# Fitting a nanobody to a Vibrio antirestriction protein

How can a binder cover greasy side chains without stranding the polar groups between them? That is the problem on this Vibrio antirestriction protein, where a largely helical surface mixes tryptophan, methionine, leucine and isoleucine with amides and acidic groups. Burying hydrocarbon generally pays, but a polar group stripped of water needs a new partner.

Target sequence: MITSSILGQDDRLRFFPSITKQYIFFEQAVYHFFEKMCEDYDGAYWEFVELDNGGKFLYPRGKDIWHLVNSTTQESHDLSAEAAGICVTLITLSYYAMNAWEQEDQIELNKLAILEQQLYQYAMQLSEADNIRNIIN

Starting nanobody: QVQLQESGGGLVQPGGSLRLSCAASGTDVGYNVMGWYRQAPGKERELVASITWKGYILYAESVEGRFTISRDNVKNTLYLQMNSLKPEDTAMYYCRDESRQSWGQGTQVTVSS

Modelled complex:
């Protein structure tokens, strides 16, 4: 069973750099994708989470339930803050893995693909697993 | 326990072909990021080809167009088809499960006339 830990204030600076060398753009992309998926989003404080298998995600505080829509598939679900954050993190990781592949960056592609797999394994343990799977597809 | 067992190496003439296999246990080649590496005597081990769990594939520039990575999820086996082999492809070839950071023992490929 994979366990999660919320990062304390002192550890937050290392979070995005540990994901990708393009970490400033990655962070901005997370917030951009979430804004596109969640009509009611107008900013939030985000918690940064590390998994004991090496996976990472972030989620927005401020609401217990977030309504997300995948604009490509029109799939929509009401999700907990954690599940909503996992969805947008997986989508962003997938986007950056595809970009690394297009740039022929093997090291970056493999790192991002491993992080995506690690987070997906955690997501599939959750009661919301089916909703997460449906919306990120 | 991850175990990776390479096979299919051997001696081949320039222009020839070989197919390497990596039989896996304790891990799932279809779920993990997998790679083939090679190491020639006196050189650093280099990544030759990789395939991600979503099927993204990349090759080293020196082998692109000649080598093909693939996998059979039923047999839990990773493959490297090597065509148009050159003497500079001579090396020990290793399978690696990148997700589990596990190496196989290697199989020798020798290309000489």
């Amino acid at each position: 069973m994979i366990t999660s830990s919320i990062l304390g204030q002192d550890d937050r600076l290392r979070f995005f750099p540990s994901i990708t060398k393009q970490y400033i753009f990655f962070e901005q992309a997370v917030y951009h994708f979430f804004e596109k998926m969640c009509e009611d989003y107008d900013g939030a404080y985000w918690e940064f989470v590390e998994l004991d298998n090496g996976g990472k995600f972030l989620y927005p505080r401020g609401k217990d339930i977030w309504h997300l829509v995948n604009s490509t598939t029109q799939e929509s679900h009401d999700l907990s803050a954690e599940a909503a954050g996992i969805c947008v993190t997986l989508i962003t990781l997938s986007y950056y893995a595809m970009n690394a592949w297009e740039q022929e960056d093997q090291i970056e592609l493999n790192k991002l693909a491993i992080l995506e797999q690690q987070l997906y394994q955690y997501a599939m343990q959750l009661s919301e697993a089916d909703n997460i799977r449906n919306i990120i597809n | 326990q991850v175990q990776l067992q390479e096979s299919g190496g051997g001696l081949v003439q320039p222009g020839g072909s070989l197919r390497l296999s990596c039989a896996a246990s304790g891990t799932d080649v279809g779920y993990n990021v997998m790679g083939w590496y090679r190491q020639a005597p006196g050189k650093e081990r280099e990544l030759v080809a990789s395939i991600t769990w979503k099927g993204y594939i990349l090759y080293a520039e020196s082998v692109e167009g000649r080598f093909t990575i693939s996998r059979d999820n039923v047999k839990n086996t990773l493959y490297l088809q090597m065509n148009s082999l050159k003497p500079e492809d001579t090396a020990m070839y290793y399978c690696r499960d990148e997700s589990r950071q596990s190496w196989g023992q290697g199989t020798q490929v020798t290309v000489s006339s």

All structures and binding outcomes here come from a structure prediction model, and none has been measured in an assay. Residues are numbered sequentially along each chain, without an antibody numbering scheme. Each step makes several mutations in the nanobody and compares the result with the reference, the best design so far.

## Step 1: D28I and L58I

Q: What happens when D28I and L58I enter the starting design?

A: The variant ranks higher and becomes the reference. In CDR2, Ile58 keeps Leu58's packing against the target's Glu104, Gln106 and Leu109, but gives up the Trp101 contact and a backbone hydrogen bond to Gln106. The binder's framework Tyr37 gains a hydrogen bond to Gln106, while its Asn32 loses one to the target's Gln117. Position 28 in CDR1 makes no lasting contact either way. These trades do not clearly explain the gain.

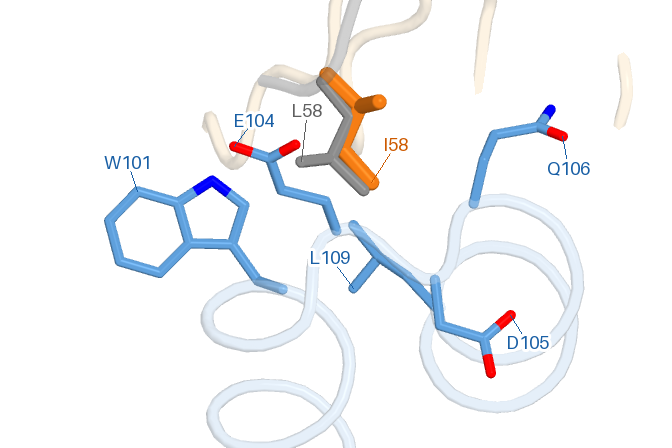
L58I beside the target's Trp101, Glu104, Gln106 and Leu109, with the old side chain gray, the new one orange and target residues blue. In every panel, a dashed line is a polar contact in that particular model; the text follows the consensus of the predictions, so the two can differ.

## Step 2: Y56M, S99N and R100Y

Q: How do Y56M, S99N and R100Y fare?

A: They are favored by the calculation and carried forward. Flexible Met56 covers the same greasy target patch as Tyr56: Met98, Trp101 and Leu109. In CDR3, Ser99 only grazes the target's Ile114, whereas Asn99 packs against it and hydrogen-bonds to Gln117. That added reach may contribute, though the credit is shared. Position 100 stays clear of the target.

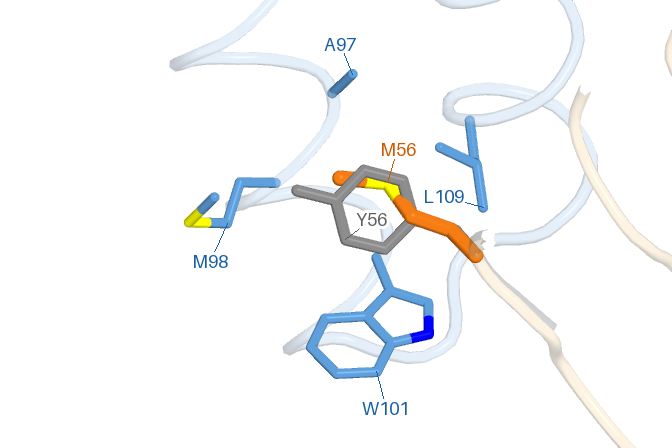
Y56M with the target's Ala97, Met98, Trp101 and Leu109.

## Step 3: S50F and K54R

Q: What follows from S50F and K54R?

A: Binding is predicted to be far weaker, so both are dropped. In CDR2, Arg54 preserves Lys54's salt bridge to the target's Glu116. Ser50 merely brushes the target's Gln106 and Asn110, while Phe50 presses on both and on Leu109. The binder's Glu98 gains a hydrogen bond to Asn110, but Val33 loses its packing there and Tyr37 its bond to Gln106. The ring probably crowds this polar spot.

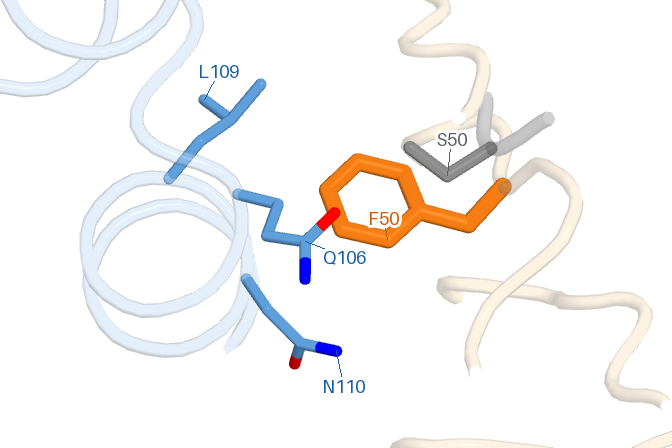
S50F with the target's Gln106, Leu109 and Asn110.

## Step 4: G30S, Y31R and S50T

Q: Where do G30S, Y31R and S50T place the design?

A: It ranks lower, and the reference stands. Thr50 adds packing and a hydrogen bond to the target's Asn110, and the binder's Glu98 now rests on the target's Ile114, but Tyr37 again loses its bond to Gln106. In CDR1, Arg31 keeps Tyr31's backbone bond to the target's Gln117, and position 30 has no steady partner. No contact clearly accounts for the decline.

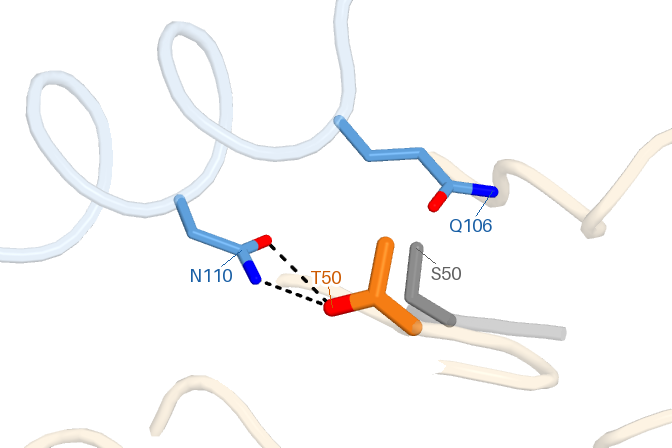
S50T with the target's Gln106 and Asn110.

## Step 5: W53L, M56L and I58V

Q: What does the model make of W53L, M56L and I58V?

A: The calculation strongly disfavors them, and they are discarded. No reliable pose emerges, so only the old contacts can guide us. Trp53 lies across the target's Ala113, Glu116, Gln117 and Tyr120 and hydrogen-bonds to Ala113's backbone, which a leucine side chain cannot do. Leu56 and Val58 also shorten the reach toward the target's Leu109, plausibly loosening CDR2 further.

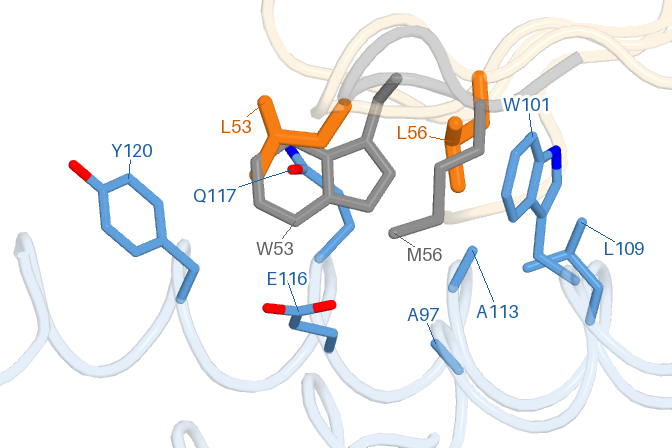
W53L and M56L with the target's Trp101, Leu109, Ala113, Glu116, Gln117 and Tyr120.

## Step 6: S50Y, E98P and N99P

Q: What is the effect of S50Y, E98P and N99P?

A: By the model, this variant is much less likely to bind, and it is set aside. Its placement is uncertain. Tyr50 may crowd the target's Gln106 and Asn110, as Phe50 seems to. The prolines constrain CDR3, replacing the binder's lightly engaged Glu98 and the Asn99 amide that bonds to the target's Gln117.

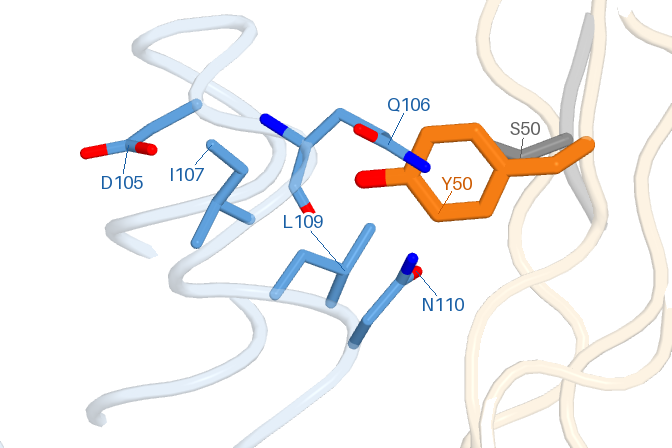
S50Y, laid onto the earlier design's pose, with the target's Gln106, Leu109 and Asn110.

## Step 7: I58F and N99G

Q: How do I58F and N99G compare with the reference?

A: They rank far lower and are not kept. The model finds no convincing arrangement. A rigid ring may fit poorly where Ile58 meets the target's Glu104, Gln106 and Leu109, and Gly99 has no side chain to offer the target's Ile114 or Gln117.

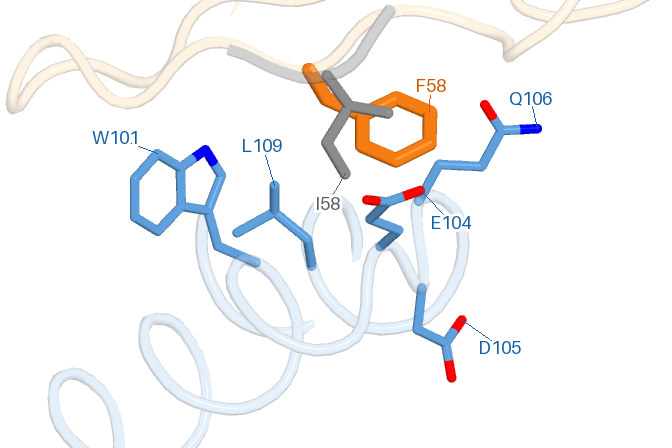
I58F with the target's Trp101, Glu104, Gln106 and Leu109.

## Step 8: G30S, S50T and Q101D

Q: What comes of G30S, S50T and Q101D?

A: This design is predicted to bind more tightly and becomes the reference. Where Ser50 makes only glancing contact, Thr50 packs against the target's Gln106 and hydrogen-bonds to Asn110, a sensible use of a methyl and a hydroxyl. The binder's positions 30 and 101 have no steady partners before or after. Step 4 also contains G30S and S50T, so the reversal traces to omitting Y31R, adding Q101D, or both.

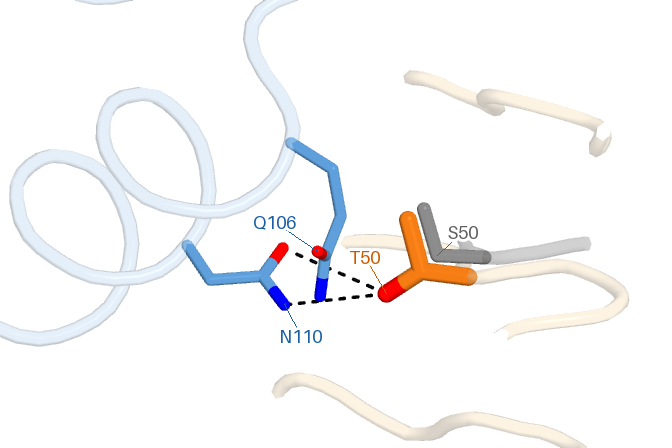
S50T beside the target's Gln106 and Asn110.

## Step 9: T52K and I57V

Q: How does the design respond to T52K and I57V?

A: The pair is expected to hurt badly and is left behind. No dependable pose is found. Compact Thr52 sits against the target's Leu109 and Ala113, probably a poor home for a long, charged lysine. Ile57 bonds to the target's Trp101 through its backbone, which valine could in principle do too.

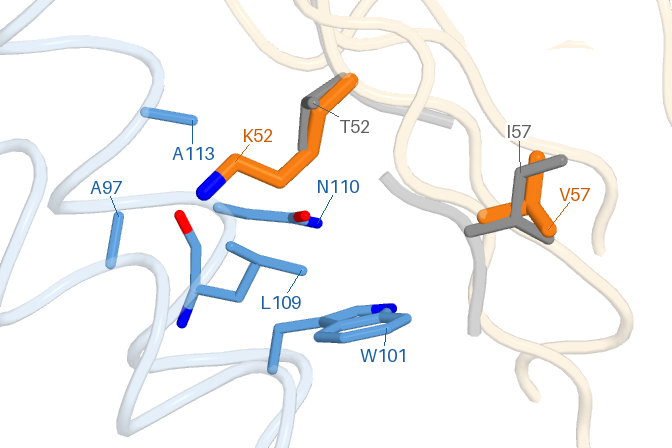
T52K and I57V, laid onto the earlier design's pose, with the target's Trp101, Leu109 and Ala113.

## Step 10: N32E, E98Y and N99R

Q: What do N32E, E98Y and N99R do?

A: Much weaker binding is predicted, so the reference stays. The binder's Tyr98 packs against the target's Asn110, which Glu98 only skims, but Thr50 loses its packing on Gln106. Arg99 still touches the target's Ile114 without Asn99's bond to Gln117, and Glu32 loses Asn32's faint contact with Gln117. The new packing apparently cannot offset these losses.

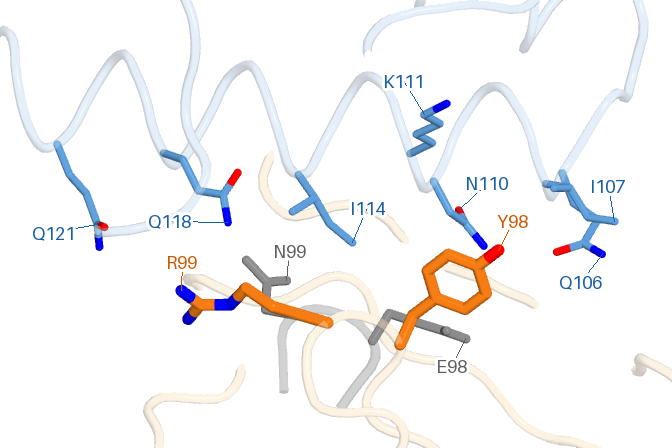
E98Y and N99R with the target's Gln106, Asn110 and Ile114.

## Step 11: N32S, T52Q and I58N

Q: Where does the calculation put N32S, T52Q and I58N?

A: It ranks them far lower, and none is retained. The pose is unresolved. Thr52 and Ile58 both pack against the target's Leu109, so replacing them with amides may spoil a hydrophobic contact. Asn32 has little direct contact to lose.

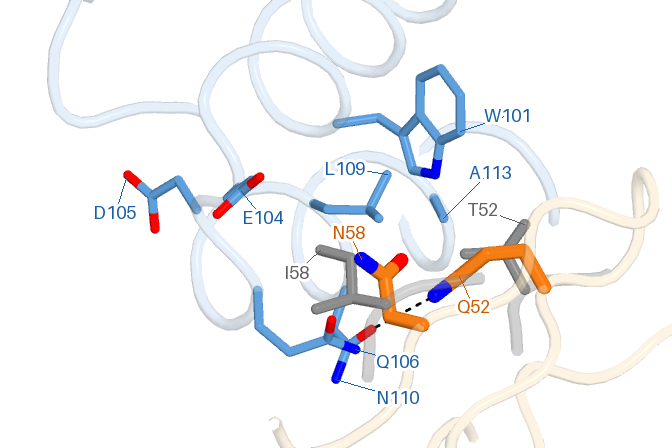
I58N and T52Q with the target's Glu104, Gln106, Leu109 and Ala113.

## Step 12: M56A and N99E

Q: What is the outcome of M56A and N99E?

A: Both are dropped, as the model finds binding far less likely. It offers no trustworthy pose. Ala56 is presumably too short to cover the target's Met98, Trp101 and Leu109 as Met56 does, and Glu99 brings a charge to Asn99's place beside the target's greasy Ile114.

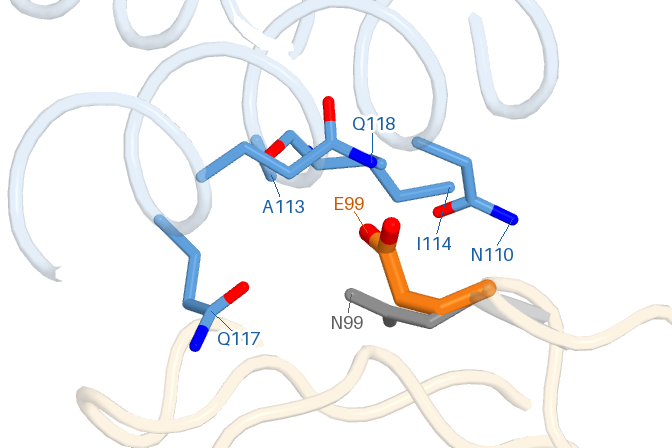
N99E, laid onto the earlier design's pose, with the target's Ile114 and Gln117.

## Step 13: Y31L, T50S and N99S

Q: How are Y31L, T50S and N99S judged?

A: The calculation disfavors them, leaving the reference in place. Ser50 gives up Thr50's hold on the target's Gln106 and Asn110. Ser99 keeps the bond to the target's Gln117 but loses the Ile114 packing. Leu31's backbone and Asn32 gain hydrogen bonds to Gln117, and Lys54 gains one to the target's Ser94, yet these seemingly do not compensate.

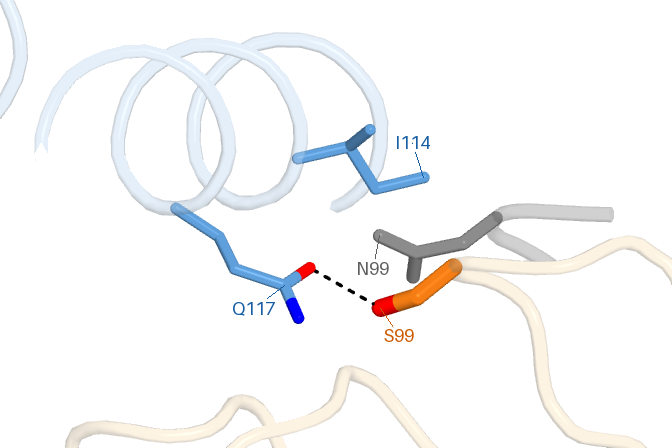
N99S with the target's Ile114 and Gln117.

## Step 14: N32G and V33M

Q: What happens with N32G and V33M?

A: These CDR1 mutations are expected to hurt greatly and go no further. The model cannot settle on a pose. Val33 nestles against the target's Asn110, Ala113 and Ile114, where methionine may be too long. Gly32 removes only a slight contact but could loosen the loop.

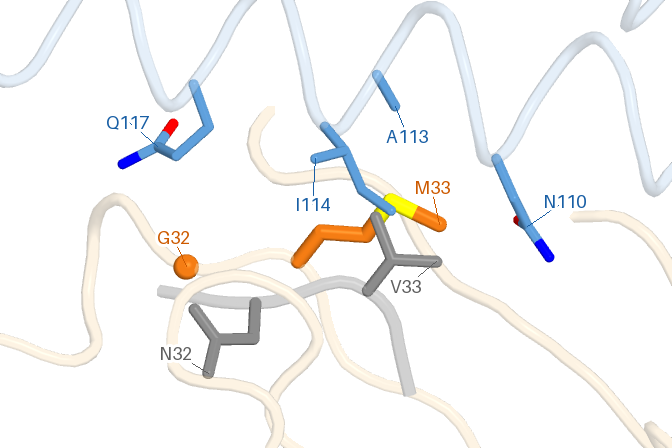
V33M and N32G with the target's Asn110, Ala113, Ile114 and Gln117.

## Step 15: Y31N, K54R and N99S

Q: What results from Y31N, K54R and N99S?

A: The design ranks about level with the reference, which is kept. Arg54 maintains the salt bridge to the target's Glu116. Ser99 still bonds to the target's Gln117, joined by Asn32 and Asn31's backbone, but the packing of position 99 on the target's Ile114 and of Trp53 on its Tyr120 is lost. K54R and N99S look tolerable here, which casts suspicion on S50F in step 3 and on T50S or Y31L in step 13.

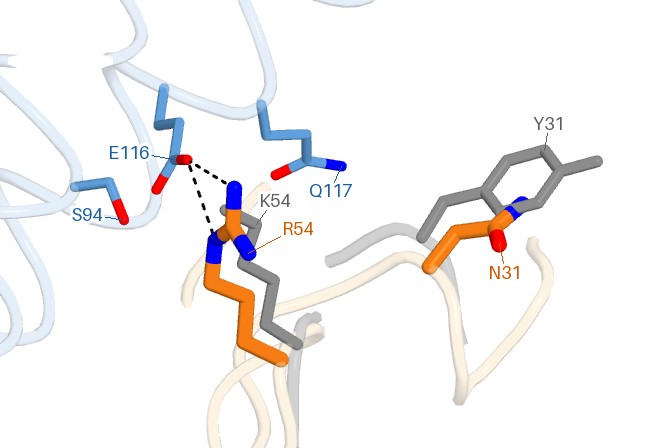
K54R and Y31N with the target's Ser94, Glu116 and Gln117.

## Step 16: I57Y, I58L and N99L

Q: How do I57Y, I58L and N99L turn out?

A: The variant is predicted to bind much more weakly and is not adopted. Tyr57 keeps the backbone bond to the target's Trp101, and Leu58 recovers its starting contacts. Leu99 packs against the target's Gln117 and Gln118, forfeiting the hydrogen bond and the Ile114 contact. The binder's Glu98 gains packing on the target's Asn110 and Ile114, and Lys54 bonds to its Ser94. However, Thr50 loses its hold on Gln106 and Asn110, and Val33 leaves Asn110, losses that may outweigh the gains.

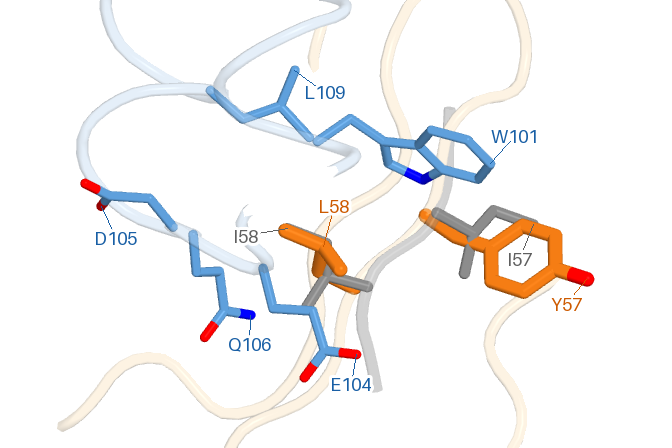
I58L and I57Y with the target's Trp101, Glu104, Gln106 and Leu109.

## What this target wants

The best design comes from step 8 and carries D28I, G30S, S50T, Y56M, L58I, S99N, R100Y and Q101D. It ranks far above the start, with a confidently predicted interface.

Final nanobody: QVQLQESGGGLVQPGGSLRLSCAASGTIVSYNVMGWYRQAPGKERELVATITWKGMIIYAESVEGRFTISRDNVKNTLYLQMNSLKPEDTAMYYCRDENYDSWGQGTQVTVSS

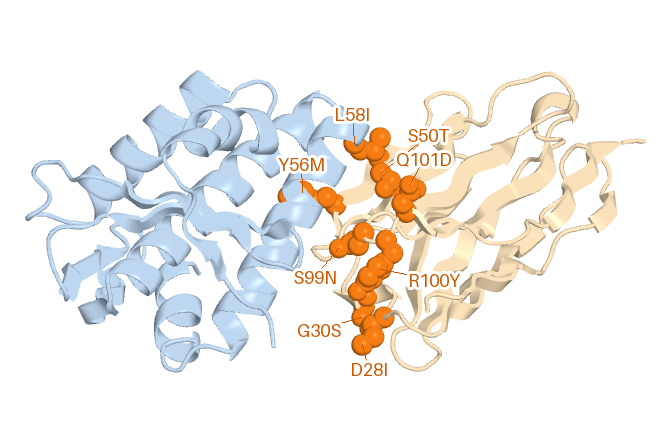
The final complex, with the target pale blue, the binder pale orange and side chains that differ from the start as orange spheres.

No mutation is tested alone, so individual preferences are inferences. The predictions favor an interface carried mainly by CDR2. They keep the broad Trp53 across the target's Ala113 to Tyr120, a positive charge at 54 facing its Glu116, and a long hydrophobic side chain such as Met56 over its Met98, Trp101 and Leu109. Compact, branched Val33, Thr52 and Ile58 complete the packing, while Ile57's backbone bonds to the target's Trp101.

For the target's amides, the predictions favor small, neutral partners: Thr50 for Gln106 and Asn110, supported by framework Tyr37 and Leu47 at Gln106, and asparagine or perhaps serine at 99 for Gln117.

The combinations they disfavor put rings at 50 or 58, longer side chains at 33 or 52, shorter ones at 53 or 56, an amide at 58, or a charged, greasy or absent side chain at 99.